The target was a protein from Actinomycetospora annotated as a polyketide cyclase/dehydrase/lipid transport protein, and the sequence used may be just one domain of it. The site lay across several of its strands, with neighbouring loops and the N-terminal segment at the edges.

Target sequence: MTADLAGPGQPHPAGWRAHTHVHRFTVAAPRERVWAWLCDPATFTDTQVGPFRVEFLGGGFETGVLTTHHGPLLHLPGVLGEIRDGEYRDLQYLYGAFAVSFRLLRPTRLQFRLNDAADAPAGTAVELQIDAHVRPVFLRPWELAQRLFWRRFETWARRSVEVSRQPT

The binder was a nanobody, numbered here sequentially along the chain rather than by an antibody scheme.

Starting nanobody: EVQLAESGGGLVEPGGSLRLSCAASGRTSNILVLGWGRQAPGKQRELVATIHRKGYTFYVDSVKGRFTISRDNAKNTVYLQMNSLKPEDTAVYYCNAIFVQERGRLDWSWGQGTQVTVSS

Structure prediction before any mutation:
């Protein structure tokens, strides 16, 4: 029972389900490079999956920085929580602010964990976990949306980090 | 270790206004976000508005243009000005705070709530 980030958080609505989606992938790049990319605010302001972007208000990447997720009909604020350099970052979403009616879905938390890949020289294992409170009727659409989104994120991450270009 | 005390609720006619206040006490230097949630009878608690220590605000769509959140950092107090009130705004309004604990862990605190009733 690891409860480092299990504080009271958002209230759990009665009759809703707690939903967790975990996505794991490997990037052919050193952990330090993946970490620098993941934690650079510019990464999320200049590139995106589809029409979405994430803004880090305050300019830095540290505990307490406010984030906003922007997209069509989407404004989802969050606050960065615990950060363990090169290993772990936490984002706790502020209560209930999602473009589609939050009567169906309330994202609560997004966590990233990085490890060195076991057999790959200069490889990084990435694990992310996104949590939400979801009305039961929306569980399956939400899970499908998470699978599709994070597969695209994985592709974007590899393109951003694995491409090696020698400056001339 | 942050205590929140709400005030300012009451009965008001549709179209009227109320101003809610929430005083924070305790370890207030660790507060990052102050805000308001609400819970109507038979419904789930929902976000209304938040304000970050640096002044950034957020509102749910149902209250945009009608509600204004503000904070007085010297008094550790957050306010919610509610204008053009509708019967569907009837709820218990809860103040909340997000604050930093050890090792960067975030924790949440909620007040006991203040009743707002919009009815003729």
């Amino acid at each position: 029972m690891t409860a480092d980030l299990a504080g009271p958080g958002q209230p759990h609505p009665a009759g809703w389900r707690a939903h967790t989606h975990v996505h794991r992938f490997t990037v052919a790049a050193p952990r330090e490079r993946v970490w620098a990319w993941l934690c650079d605010p510019a990464t999320f302001t200049d590139t995106q999956v589809g029409p979405f972007r994430v803004e880090f208000l305050g300019g830095g990447f540290e505990t307490g920085v406010l984030t906003t997720h922007h997209g069509p009909l989407l404004h989802l604020p969050g606050v960065l929580g615990e950060i363990r350099d090169g290993e772990y970052r936490d984002l706790q979403y502020l209560y209930g602010a999602f473009a589609v009616s939050f009567r169906l879905l309330r994202p609560t938390r997004l966590q990233f964990r990085l490890n060195d890949a076991a057999d790959a020289p200069a490889g990084t294992a990435v694990e992310l976990q996104i949590d939400a409170h979801v009305r039961p009727v929306f569980l399956r659409p939400w899970e499908l949306a998470q699978r599709l989104f994070w597969r695209r994120f994985e592709t974007w991450a590899r393109r951003s980090v694995e491409v090696s270009r020698q400056p001339t | 270790e942050v205590q929140l005390a709400e005030s300012g609720g009451g009965l008001v006619e549709p179209g009227g206004s109320l101003r809610l206040s929430c005083a924070a006490s305790g370890r207030t230097s660790n507060i990052l976000v102050l805000g308001w949630g609400r819970q109507a009878p038979g419904k789930q608690r929902e976000l209304v508005a938040t304000i970050h220590r640096k002044g950034y605000t957020f509102y749910v769509d149902s209250v945009k243009g009608r509600f204004t959140i503000s904070r007085d950092n010297a008094k550790n107090t957050v306010y919610l000005q509610m204008n053009s009130l509708k019967p569907e705004d009837t709820a218990v309004y809860y103040c909340n705070a997000i604050f930093v604990q050890e090792r960067g862990r975030l924790d949440w605190s909620w007040g006991q709530g203040t009743q707002v009733t919009v009815s003729s």

Nothing was measured in the lab: every structure, and every call on a mutation's effect, came from computation.

In the starting model, the nanobody's CDR2 lay over target Leu57, Leu66 and Pro77, while CDR3 reached Val79, Glu82 and Gln92. Its framework met target Pro11, Pro13 and Tyr95. Each design was compared with the parent sequence, meaning the best one up to that point.

The first design combined G104S, L106G and D107N in CDR3. Gly104 had made a backbone-to-backbone hydrogen bond with target Glu82, Leu106 had rested on Val79, Gly81 and Gln92, and Asp107 had grazed Gly7 and Pro8. Predicted binding was far weaker, and the start remained the parent. No reliable pose emerged. Removing the leucine side chain probably cost a hydrophobic anchor, though the mutations were not tested separately.

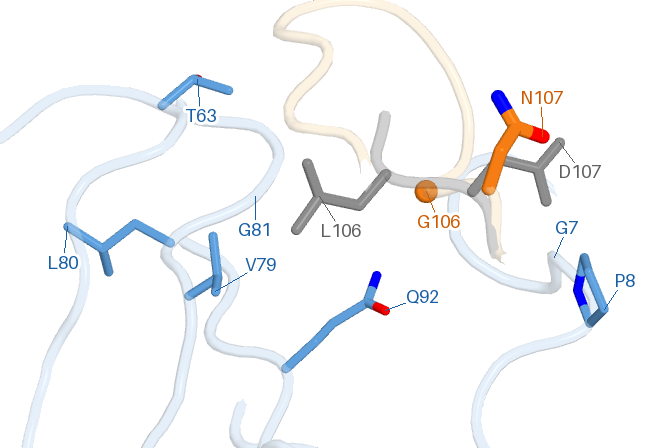
L106G and D107N laid onto the parent's pose near target Val79, Gly81 and Gln92, with old side chains gray, new ones orange and target residues blue. Only one of the repeated predictions is pictured each time, with dashes for its possible hydrogen bonds; the description keeps to bonds found in a majority of the models.

Next came R103H and R105E, at CDR3 arginines that only brushed the target, the first at Glu82 and the second at Leu5 and Gly7. The pair was predicted to be tolerated, without gain, and was not kept. His103 stayed peripheral, while Glu105 put its negative charge near target Glu82. That repulsion apparently mattered little, perhaps because solvent screened it.

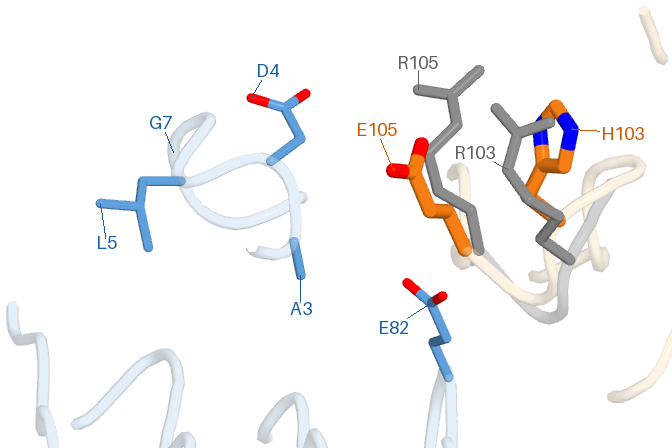
R105E and R103H, with target Leu5, Gly7 and Glu82.

F58W enlarged a CDR2 ring that had sat against target His75 and Pro77. This was predicted to be severely damaging and was discarded. The model found no dependable pose, so there were no new contacts to read, but the indole may have been too large for the space.

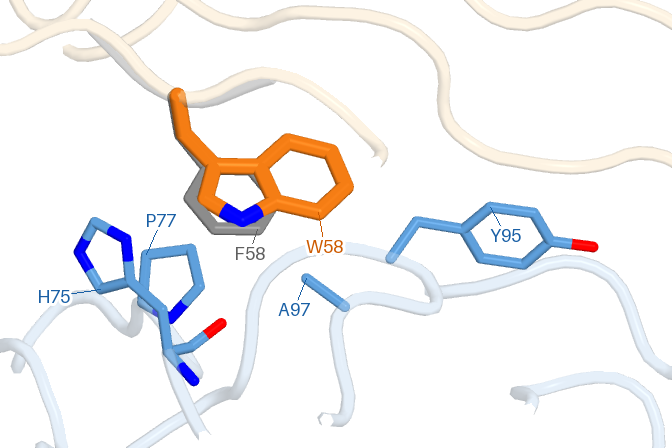
F58W laid onto the parent's pose, beside target His75 and Pro77.

Another design paired F58L, at that same ring, with K54G, at a lysine that just reached target Gly58. Predicted binding was essentially unchanged, and the parent stood. Gly54 made no consistent contact, and Leu58 kept target Pro77 but let go of His75. Neither the lysine nor an aromatic ring at 58 seemed essential.

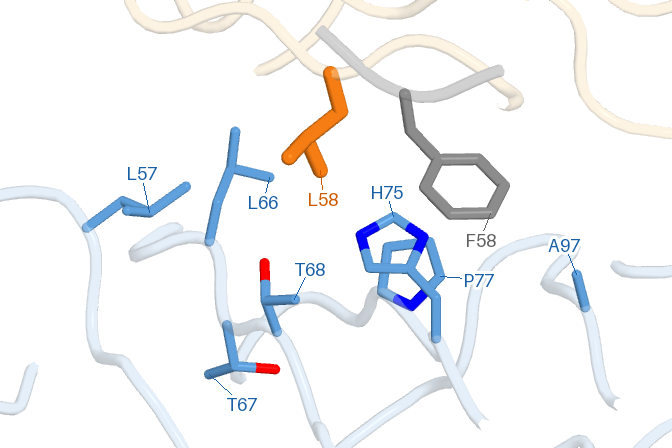
F58L, with target Leu57, Leu66, His75 and Pro77.

Y56W replaced a CDR2 tyrosine lying on target Leu57 and Leu66. The design was predicted to bind about equally well and was set aside. Trp56 covered target Leu57 and Gly58 instead, apparently trading one patch for a comparable one.

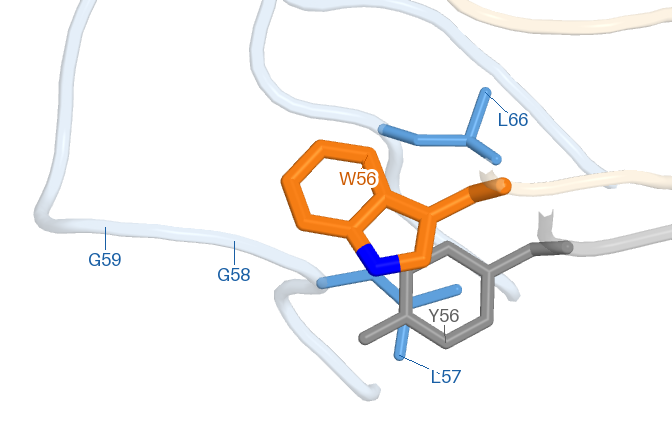
Y56W near target Leu57, Gly58 and Leu66.

Y56W then appeared with L32V and G104Q. In the parent, Tyr56 touched target Leu57 and Leu66, Leu32 of CDR1 touched Gly64, and Gly104 had its backbone bond to Glu82. The combination was predicted to be advantageous, and it became the parent sequence. Val32 stayed on target Gly64, and Trp56 spanned Leu57, Gly58 and Leu66. Gln104 kept the backbone bond while adding packing and a hydrogen bond to target Thr63. That added contact was a plausible source of the gain, since Y56W alone had done little, but L32V or the combination could also have been responsible.

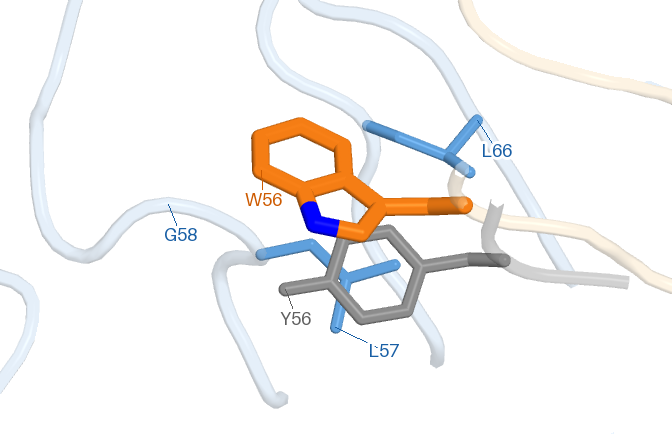
Y56W against target Leu57, Gly58 and Leu66.

L106F and W108F followed in CDR3. Leu106 had packed against target Val79, Gly81 and Gln92, and Trp108 against Gly9, Gln10 and Leu94, with a hydrogen bond to Gln92. The design was predicted to bind much worse and was dropped. The pose shifted: Phe106 spread onto target Pro8, Thr63 and Gly64, and Phe108 moved toward Ala6 and Gly7, without the indole NH to donate a hydrogen bond. Binder Lys54 gained a salt bridge to target Glu62, but the framework lost its hold on Pro13, Trp16 and Arg106. The new contacts evidently did not make up for the displacement, whichever mutation caused it.

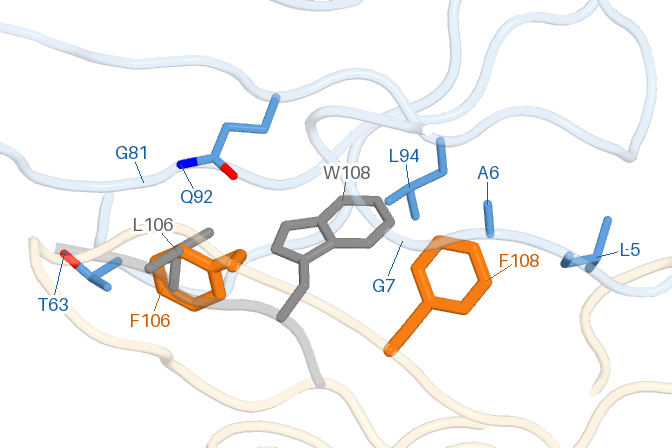
L106F and W108F, with target Ala6, Gly7, Thr63, Gln92 and Leu94.

F58I returned to the phenylalanine on target His75 and Pro77. Predicted binding was stronger, and the mutation was carried forward. Ile58 left His75 but joined target Leu57, Leu66 and Pro77. Its β-branched shape probably suited this hydrophobic cluster, since the equally greasy leucine had brought no gain alongside K54G.

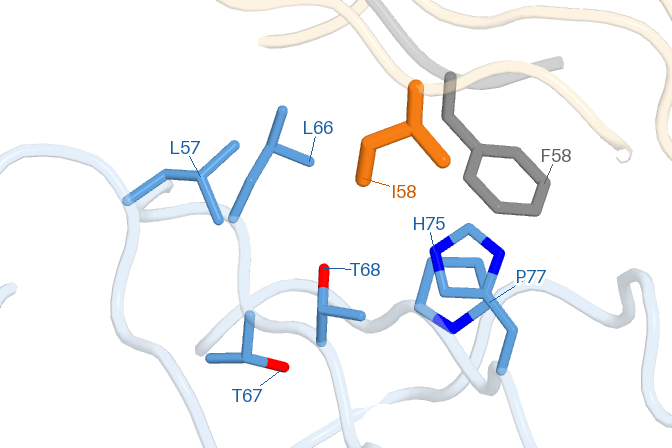
F58I among target Leu57, Leu66, His75 and Pro77.

H52W changed a CDR2 histidine that hydrogen-bonded to the backbone of target Gly64 and leaned on Leu66. The predicted effect was heavily damaging, so histidine stayed. Trp52 still touched Leu66, but the hydrogen bond disappeared, and the framework lost contacts with target Gly9 and Pro11. The larger ring likely could not place a polar atom where the imidazole had.

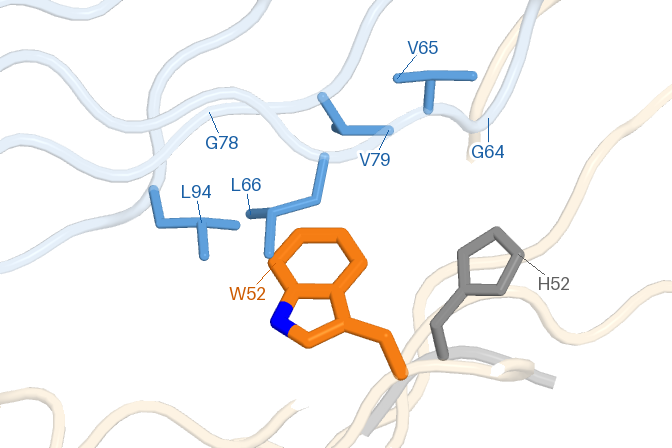
H52W next to target Gly64 and Leu66.

T50V and Q101R were tried together. Thr50 in CDR2 by then only skimmed target Leu94, and Gln101 in CDR3 had no lasting contact. This design was predicted to bind better and became the new parent. Val50 packed between target Leu66 and Leu94, whereas Arg101 still made no stable contact. Swapping a hydroxyl for a methyl between leucines was the likelier explanation, although it was never isolated.

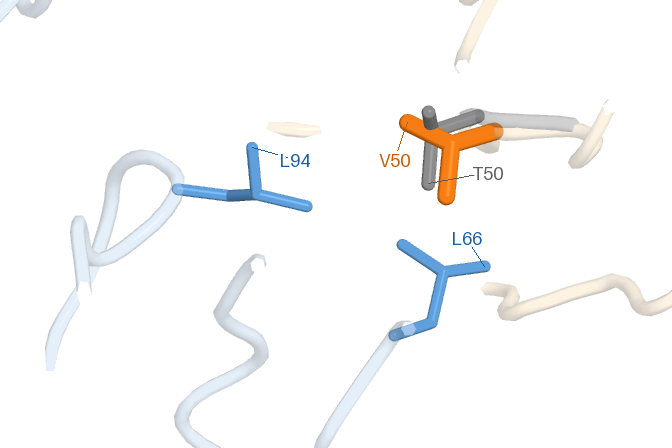
T50V, with target Leu66 and Leu94.

W56Y restored tyrosine where tryptophan lay on target Leu57 and Gly58. It was predicted to be neutral, and the parent kept Trp56. The tyrosine covered the same residues, suggesting that either ring would serve. Binder Arg105 lost a salt bridge to target Glu82 at no evident cost.

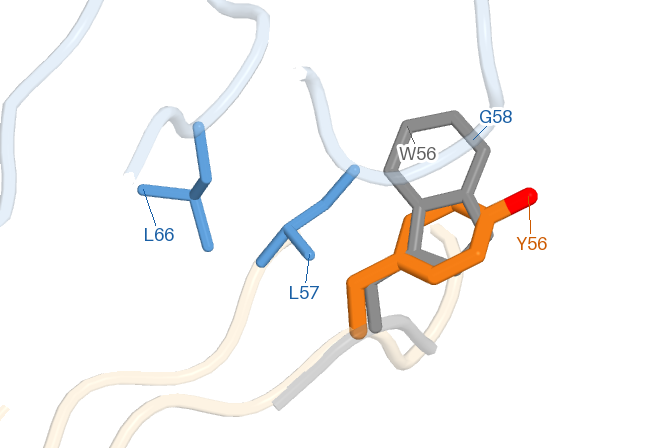
W56Y, with target Leu57, Gly58 and Leu66.

R103K exchanged the arginine at the fringe of target Glu82 for another cation. Predicted binding hardly moved, and the mutation was not adopted. The lysine was just as marginal, as expected of a position largely outside the interface.

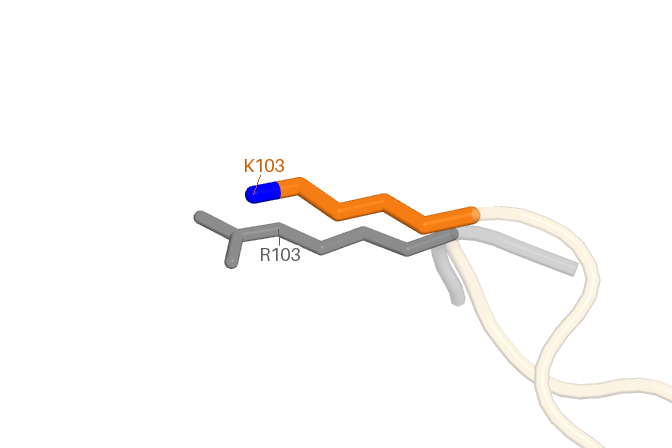
R103K, with no target residue near enough to be drawn.

A further design carried I58F, R103Y and W108F. Ile58 had touched target Leu57, Leu66, Thr68 and Pro77, Arg103 had grazed Glu82, and Trp108 had met Gly9, Leu94 and Tyr95 while hydrogen-bonding to Gln92. Predicted binding was weaker, leaving the parent in place. Phe58 gave up both target leucines and regained His75, Tyr103 remained peripheral, and Phe108 touched only Pro8 and Gly9. The losses at 58 and 108 probably both contributed.

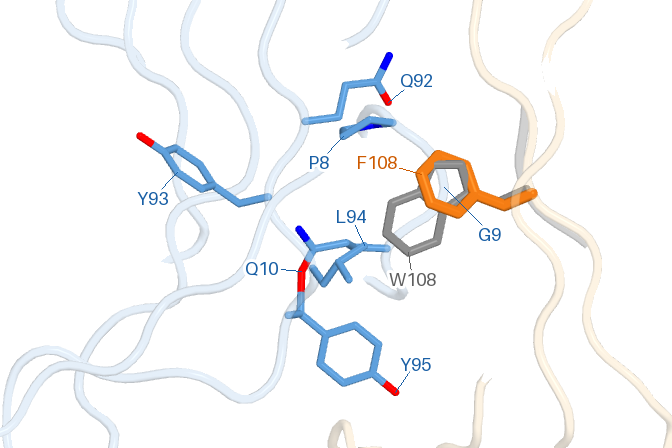
W108F, with target Pro8, Gly9, Gln92, Leu94 and Tyr95.

H52F was combined with W56Y and Q104G. His52 had held target Gly64 and Leu66, Trp56 had covered Leu57 and Gly58, and Gln104 had engaged Thr63 and Glu82. The design was predicted to bind far worse and was not taken forward. Phe52 reached target Leu66, Val79 and Leu94 but could not bond to Gly64, and binder Val33 and Val50 lost their packing on the target's leucines. Tyr56 lay on target Leu57 and Leu66, while Gly104 kept only the backbone bond. The resemblance to H52W pointed to position 52, though losing the Thr63 contact may have added to the damage.

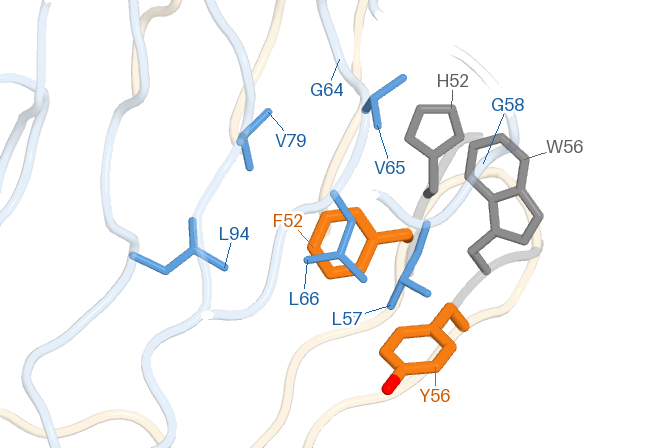
H52F and W56Y, with target Leu57, Gly64, Leu66, Val79 and Leu94.

Q104L altered the glutamine that packed on and hydrogen-bonded to target Thr63, with its backbone bonded to Glu82. It was predicted to be tolerated but no better, so glutamine remained. Leu104 packed on both residues and preserved the backbone bond, implying that packing could stand in for the side-chain hydrogen bond.

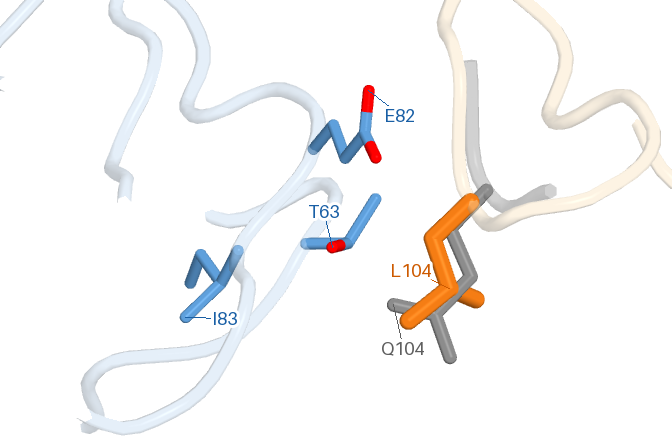
Q104L beside target Thr63 and Glu82.

The best design overall therefore carried L32V, T50V, Y56W, F58I, Q101R and G104Q. It had a confidently modelled interface and was predicted to bind far better than the start.

Final nanobody: EVQLAESGGGLVEPGGSLRLSCAASGRTSNIVVLGWGRQAPGKQRELVAVIHRKGWTIYVDSVKGRFTISRDNAKNTVYLQMNSLKPEDTAVYYCNAIFVRERQRLDWSWGQGTQVTVSS

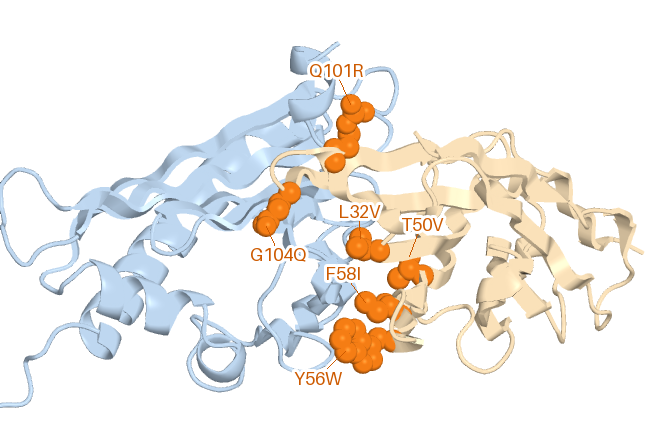
The final complex, with the target pale blue, the binder pale orange and side chains that differ from the start as orange spheres.

Taken together, the predictions favored compact, branched hydrophobic side chains on the target's patch of Leu57, Leu66, Pro77 and Leu94: isoleucine at binder position 58 and probably valine at 50. They favored histidine at 52, bonded to the backbone of target Gly64, and accepted tyrosine or tryptophan at 56. In CDR3, they favored Leu106 over target Val79 and Trp108 bonded to Gln92, although both were only ever changed alongside other mutations. At 104, glutamine or leucine could cover target Thr63 while the backbone paired with Glu82. Binder positions 54, 103 and 105 appeared permissive. The changes to avoid were tryptophan at 58, bulkier rings that lose the hydrogen bond at 52, and probably glycine or phenylalanine at 106 and phenylalanine at 108.